# A nanobody against a Bradyrhizobium GGDEF domain

The target was a GGDEF domain-containing protein from Bradyrhizobium. The site combined a helical face with neighbouring loops.

Target sequence: MAQTQAQIEELQASADTDFLLGIPNRRGFERELHRAIAYIKRYRASGALVVLDVDRLKPINDAFGHAAGDQVLKAIVAALLAQVRASDVVGRLGGDEFALLLWNLSETDARVKAAALEEAIDRLTFVFDGRTITAGASAGVSVLDTHSEAGRALEAADSAMYVRKALRRHEANS

Starting nanobody: DVQLQASGGGSVQAGGSLRLSCVASQNIEDFVAMGWYRQVPGSQRERVALIAIGYIDYAGSVEGRFTISRDNAKNSIYLQMNNLKPEDSAVYYCRAYYRGDYWGQGTQVTVSS

Predicted starting complex, target first:
Amino acid sequence: MAQTQAQIEELQASADTDFLLGIPNRRGFERELHRAIAYIKRYRASGALVVLDVDRLKPINDAFGHAAGDQVLKAIVAALLAQVRASDVVGRLGGDEFALLLWNLSETDARVKAAALEEAIDRLTFVFDGRTITAGASAGVSVLDTHSEAGRALEAADSAMYVRKALRRHEANS
Amino acid sequence: DVQLQASGGGSVQAGGSLRLSCVASQNIEDFVAMGWYRQVPGSQRERVALIAIGYIDYAGSVEGRFTISRDNAKNSIYLQMNNLKPEDSAVYYCRAYYRGDYWGQGTQVTVSS
Repeated sequence: MAQTQAQIEELQASADTDFLLGIPNRRGFERELHRAIAYIKRYRASGALVVLDVDRLKPINDAFGHAAGDQVLKAIVAALLAQVRASDVVGRLGGDEFALLLWNLSETDARVKAAALEEAIDRLTFVFDGRTITAGASAGVSVLDTHSEAGRALEAADSAMYVRKALRRHEANS
Repeated sequence: DVQLQASGGGSVQAGGSLRLSCVASQNIEDFVAMGWYRQVPGSQRERVALIAIGYIDYAGSVEGRFTISRDNAKNSIYLQMNNLKPEDSAVYYCRAYYRGDYWGQGTQVTVSS
């Protein structure tokens, strides 16, 4: 009985966790987001959802191999974790996309944090085969309140991220 | 499951030094990150330092005084704490990210003026 329940919990955790990075995958992060929204509604708490897109890793994988790409991803996760509290959640939504669930932030503070997340990733440097490689990221914010719904919050943060990504491309091309 | 054993806490006068150790139950080479957090009663745990391959980060309040390091051969990370201040008094926790989020038990650090 107890071992069977523990086995079920282990399988759920594995299904909700990114194999490489050990943080929630999309399913796990969406579960945390639903829990967070329920908590916010019950206790009138506040939070923010950040969606973050990292520069494509394919060129790094192609030039230096998958081990190099994995190192870059692990460093990105470490940098994100350094910017958040222990109670906050960092997840991977897909290949180059990450999401953060941040607690107790105003809209202004959430936007400042999103900029800090971008800066933290922008500062990462790597040396592969004597070549210096930098990372980059674009972040979008959706504030969570008692009227929030998980799907719409994700869509809003994703849309804001794409706007930010477009702006960063214009800045880089100047 | 990863088990983490933190040690090295104790009492020290302000200005003194301590070295914390955290030993993992398995090889740490593939861990995404490891770090030190601290907690004062009534507060949330706050990040002190984080280490990963190619990345080290410190909280502003400890930068320049604390040094995090990693020894893969001993499956360990360390926190060298120099020039300790009374506000550094807390329970210090080791944390690891691997295939999950794992915490060790705390080790008490007390800095008297």

Numbering runs sequentially along each chain, without an antibody scheme. All structures and binding outcomes here were computed, not measured.

In the starting model, the binder's R47, L50, Y55 and D57 gathered around target helix residue A82. Binder V32 lay against target L21, K74 and V77, while the binder's CDR3 loop reached target F19, I23 and L81. Each variant was made from and compared with the reference, the best design up to that point.

## L50Q/R95N/Y97L

Combining L50Q in CDR2 with R95N/Y97L in CDR3 was predicted to be harmful. Binder L50 had covered target A78 and A82, binder Y97 had met target I23 and L81, and binder R95 had grazed target A86. The variant could not be placed reliably. A polar glutamine may have suited the alanines poorly, but its effect was not isolated.

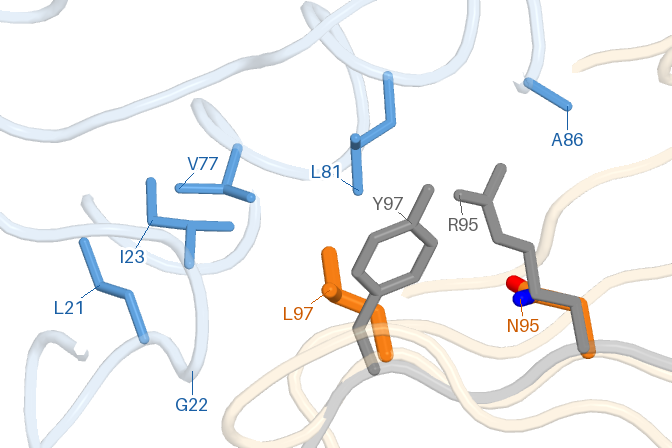
Y97L and R95N overlaid on the earlier pose near target I23, L81 and A86, with old side chains gray, new ones orange and target residues blue. Here and below, any dashes link polar atoms that lie close in one sampled model; a bond that most other predictions lack is treated as absent in the text.

## Y55F/Y98L/R99L

Predicted affinity was lower with Y55F in CDR2 and Y98L/R99L in CDR3. Binder Y55 had spanned target A78, A79, A82 and L124, and binder R99 had rested on target F19, whereas binder Y98 had no steady partner. No dependable complex emerged, leaving the cause unresolved.

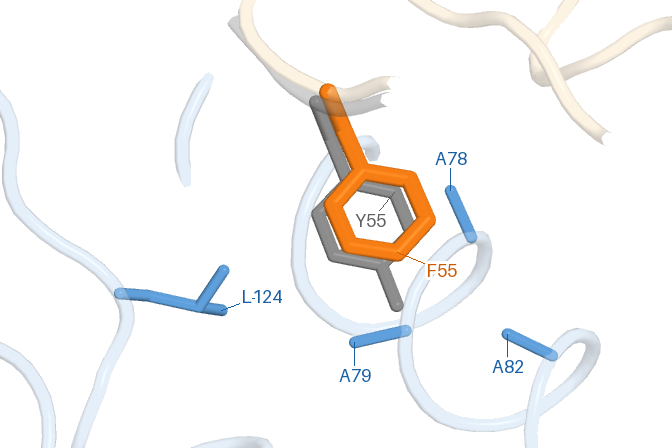
Y55F beside target A78, A79, A82 and L124.

## A52G/Y55T/D57N

The CDR2 variant A52G/Y55T/D57N was predicted to bind far more tightly and became the reference. Threonine retained only target A78 from the tyrosine's broad footprint. Binder G52 still skimmed that alanine, and binder N57 met target A82 as aspartate had, but without the charge.

Elsewhere, binder R47 gained a hydrogen bond to the backbone of target V84, and binder I53 settled against target K74 and A75. Smaller side chains may have let CDR2 seat better on the helix, although no substitution could be credited alone.

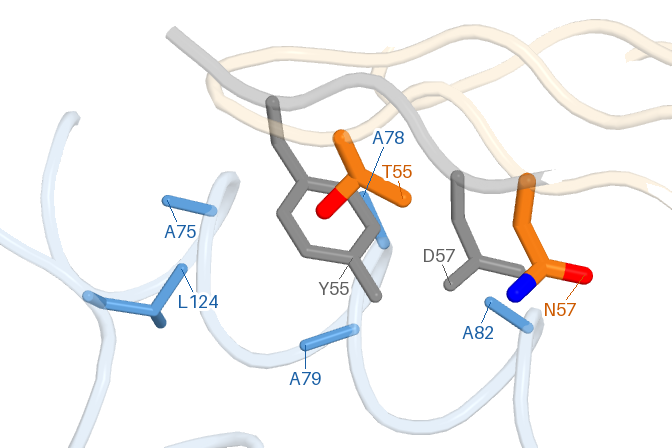
Y55T and D57N near target A78, A79, A82 and L124.

## V32F/R99K/D101G

V32F in CDR1, together with R99K/D101G in CDR3, ranked far worse. Binder V32 had fitted among target L21, K74 and V77, while binder R99 had touched target F19 and binder D101 had brushed target G22. The new binding geometry was uncertain. Phenylalanine may have overfilled the valine's space, but the other substitutions could also have contributed.

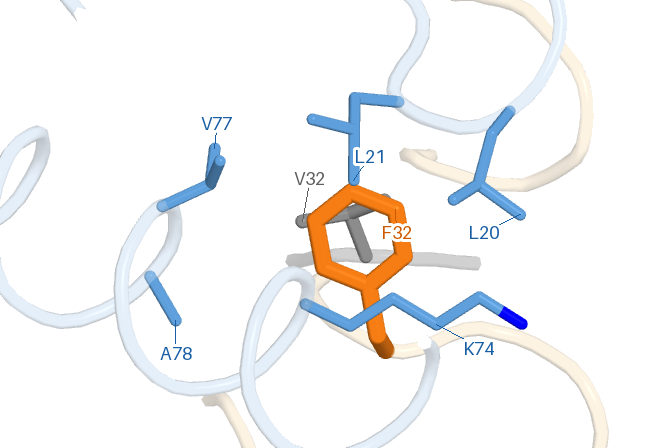
V32F among target L20, L21, K74, V77 and A78.

## I53T

On its own, I53T in CDR2 was predicted to be damaging. Isoleucine had contacted target K74 and A75, and threonine kept only the alanine. The shorter, more polar side chain probably offered less surface to the lysine's hydrocarbon stem. An added contact between binder W103 and target A86 did not compensate.

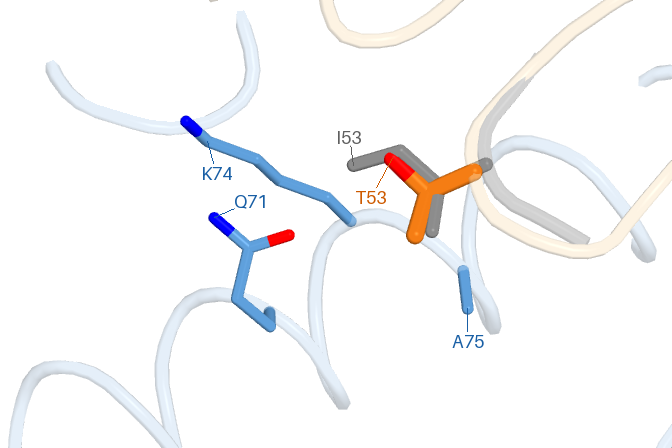
I53T beside target Q71, K74 and A75.

## N57F

With N57F in CDR2, the nanobody was predicted to bind much more weakly. Both side chains lay against target A82. The variant even gained hydrogen bonds, from the binder's D30 backbone to target K74 and from binder R47 to the target's L81 backbone. The contacts did not explain the loss, though a bulky ring may have been ill suited here.

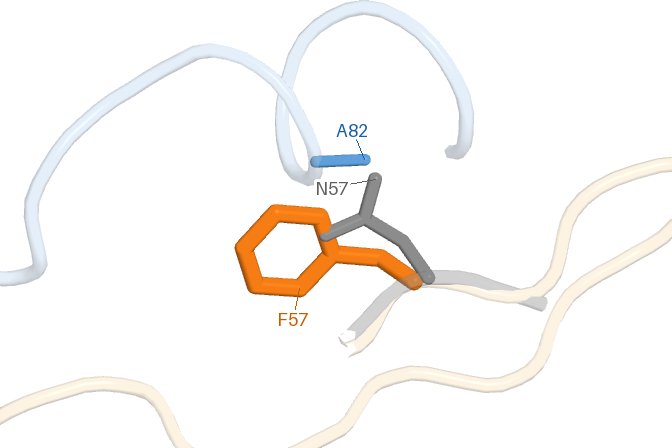
N57F next to target A82.

## D101G

The single CDR3 substitution D101G ranked worse. Aspartate and glycine each made only glancing contact with target G22, so the cost may have arisen within the binder, where glycine could loosen the loop.

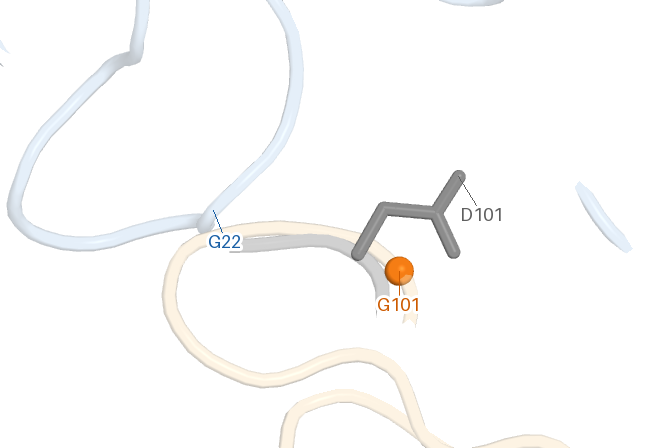
D101G near target G22.

## V32I/L50K/G54N

Predicted affinity was far lower for V32I in CDR1 combined with L50K/G54N in CDR2. In the reference, binder V32 had sat among target L21, K74 and V77, binder L50 against target L81, and binder G54 just within reach of target L124. Modelling gave no trustworthy arrangement for the variant. Placing lysine's charge against a leucine was one plausible, unisolated cause.

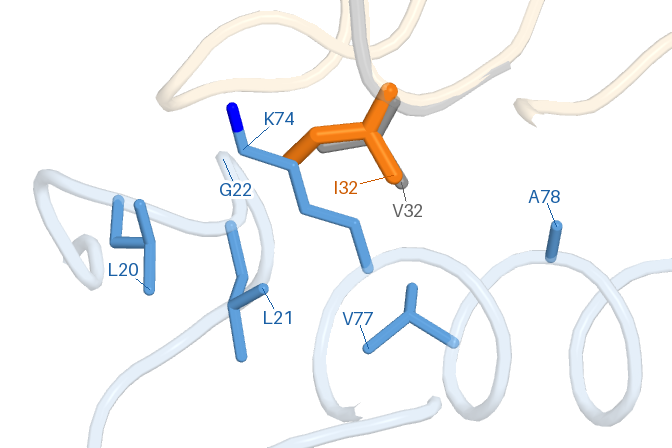
V32I superimposed on the earlier pose near target L21, K74 and V77.

## R99Y

R99Y in CDR3 was predicted to be strongly harmful. Tyrosine leaned on target F19 just as arginine had, so the contacts offered no explanation. A rigid ring may have been harder to accommodate than a flexible chain, even beside an aromatic partner.

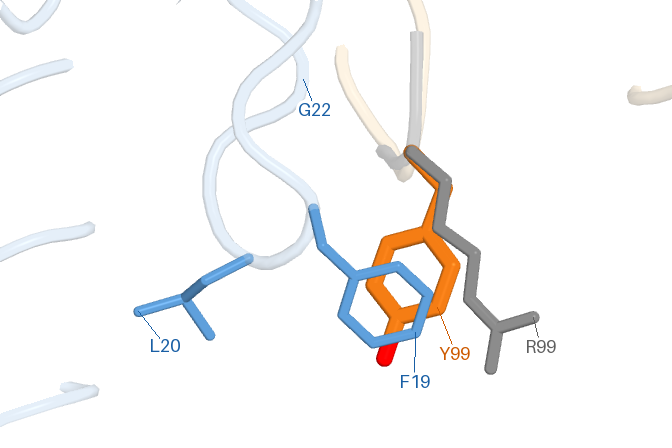
R99Y beside target F19, L20 and G22.

## Y97I

Y97I in CDR3 was predicted to be advantageous and was carried forward into the new reference. Tyrosine had contacted target L81 in the preceding reference, and isoleucine kept that contact while adding target G22. A compact, branched hydrophobe seemingly fitted better where the target's loop met its helix.

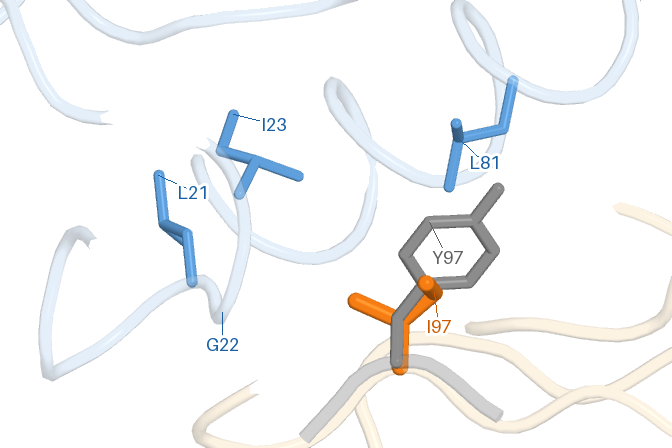
Y97I among target L21, G22, I23 and L81.

## D30W/G54Y/T55Y

The variant with D30W in CDR1 and G54Y/T55Y in CDR2 ranked far worse. Tryptophan, like aspartate, scarcely reached target K74. Binder Y54 met target F126, where glycine had only grazed target L124, and binder Y55 spread from target A78 onto A79, A82 and L124. Binder W103 also gained contact with target A86.

However, binder R47 lost its hydrogen bond to target V84, and binder I53 lost target A75. Both interactions had appeared when CDR2 was trimmed, suggesting that bulk enlarged the footprint at the expense of seating.

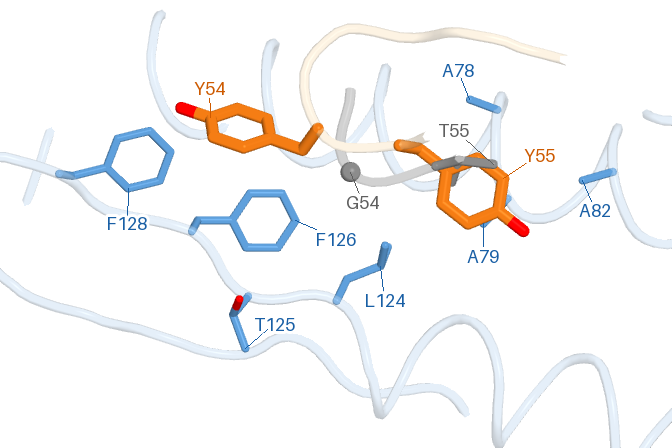
T55Y and G54Y near target A78, A79, A82, L124 and F126.

## G100Q

G100Q in CDR3 was predicted to be tolerated but brought no clear gain, so the reference stood. Glycine had lightly touched target T17 and G22. Glutamine also reached target A13 and S14, but just as faintly, consistent with a position at the rim of the interface.

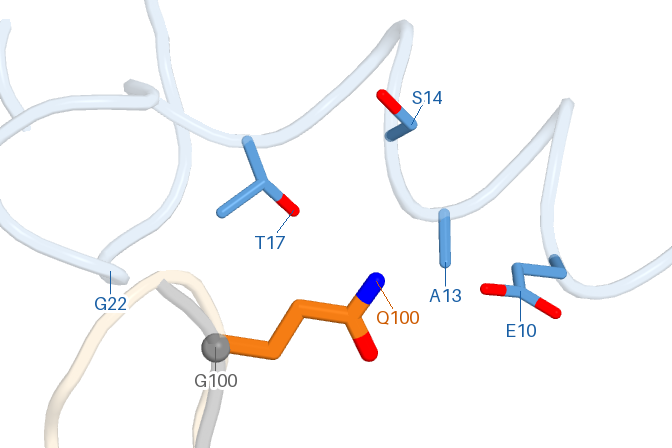
G100Q near target A13, S14, T17 and G22.

## Y98L

Predicted affinity was essentially unchanged by Y98L in CDR3, which was not retained. Binder Y98 had formed a backbone-to-backbone hydrogen bond with target G22, whereas leucine made no persistent contact. Neither the ring nor that bond appeared essential.

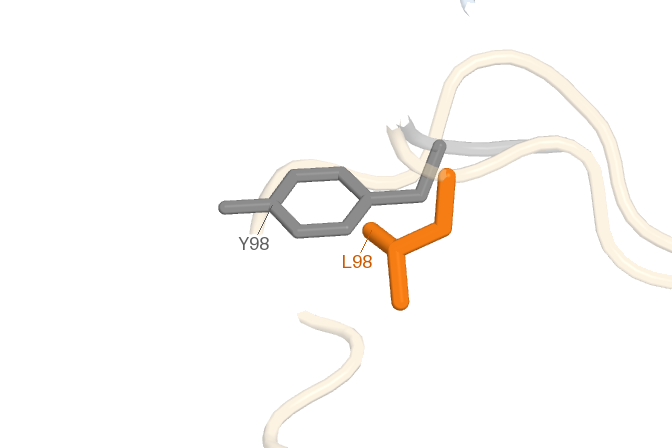
Y98L, with no target residue close enough to be drawn.

## G52L/I97F/R99T

G52L in CDR2 with I97F/R99T in CDR3 was predicted to be severely damaging. Binder G52 had skimmed target A78, binder I97 had bridged target G22 and L81, and binder R99 had met target F19. The variant's position on the target was unresolved. Crowding at binder position 52 or 97 was possible, but could not be separated from the effect of threonine.

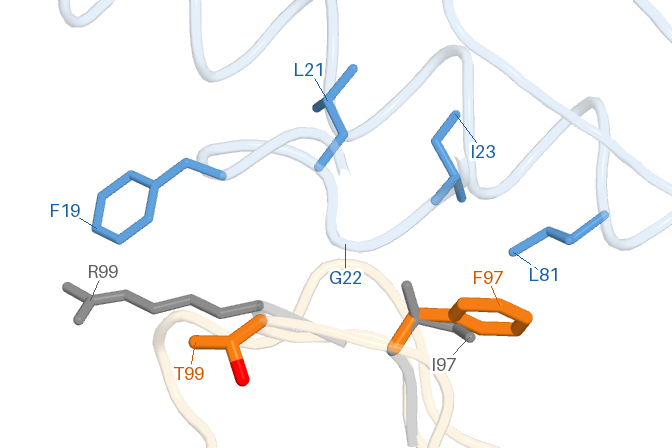
I97F and R99T laid onto the earlier pose near target F19, G22 and L81.

## R99E

The CDR3 charge reversal R99E was predicted to be harmless, ranking about level with the reference without replacing it. Glutamate preserved arginine's contact with target F19. Taken with R99Y, this suggested that a flexible chain mattered more than the sign of its charge. Lysine, leucine and threonine had appeared only alongside other substitutions and could not test that idea.

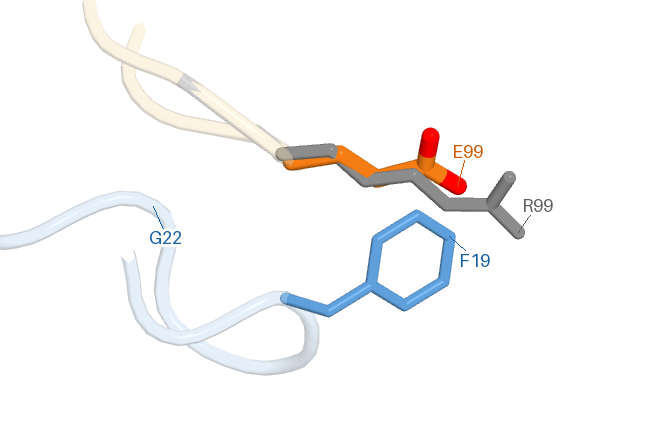
R99E beside target F19 and G22.

## What the target wants from a binder

The best design carried A52G/Y55T/D57N/Y97I and ranked far better than the start, with a confidently modelled interface.

Final sequence: DVQLQASGGGSVQAGGSLRLSCVASQNIEDFVAMGWYRQVPGSQRERVALIGIGTINYAGSVEGRFTISRDNAKNSIYLQMNNLKPEDSAVYYCRAIYRGDYWGQGTQVTVSS

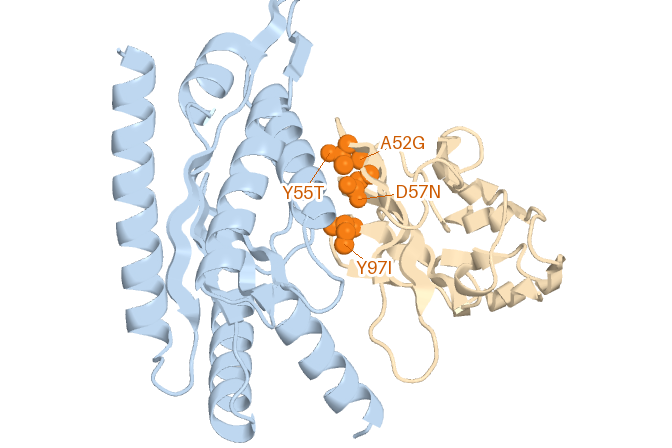
The whole final complex, with the target pale blue, the binder pale orange and side chains that differ from the start as orange spheres.

The predictions favored aliphatic side chains along the helix and adjoining loop: binder V32 against target L21, K74 and V77; binder L50 against target A78, L81 and A82; binder I53 against target Q71, K74 and A75; and binder I97 between target G22 and L81. Single substitutions supported the two isoleucines, while the evidence for binder V32 and L50 came only from combinations.

Opposite the target's alanines, they favored the binder's small, neutral G52, T55 and N57 as a set, with framework R47 hydrogen bonding to the backbone of target A82 and V84. Binder position 99 accepted arginine or glutamate against target F19, and binder positions 98 and 100 showed some latitude.

The predictions disfavored aromatic rings at binder positions 57 and 99, threonine at 53, glycine at 101, and combinations that added bulk to CDR2. On this surface, they appeared to reward a close fit more than a broad footprint.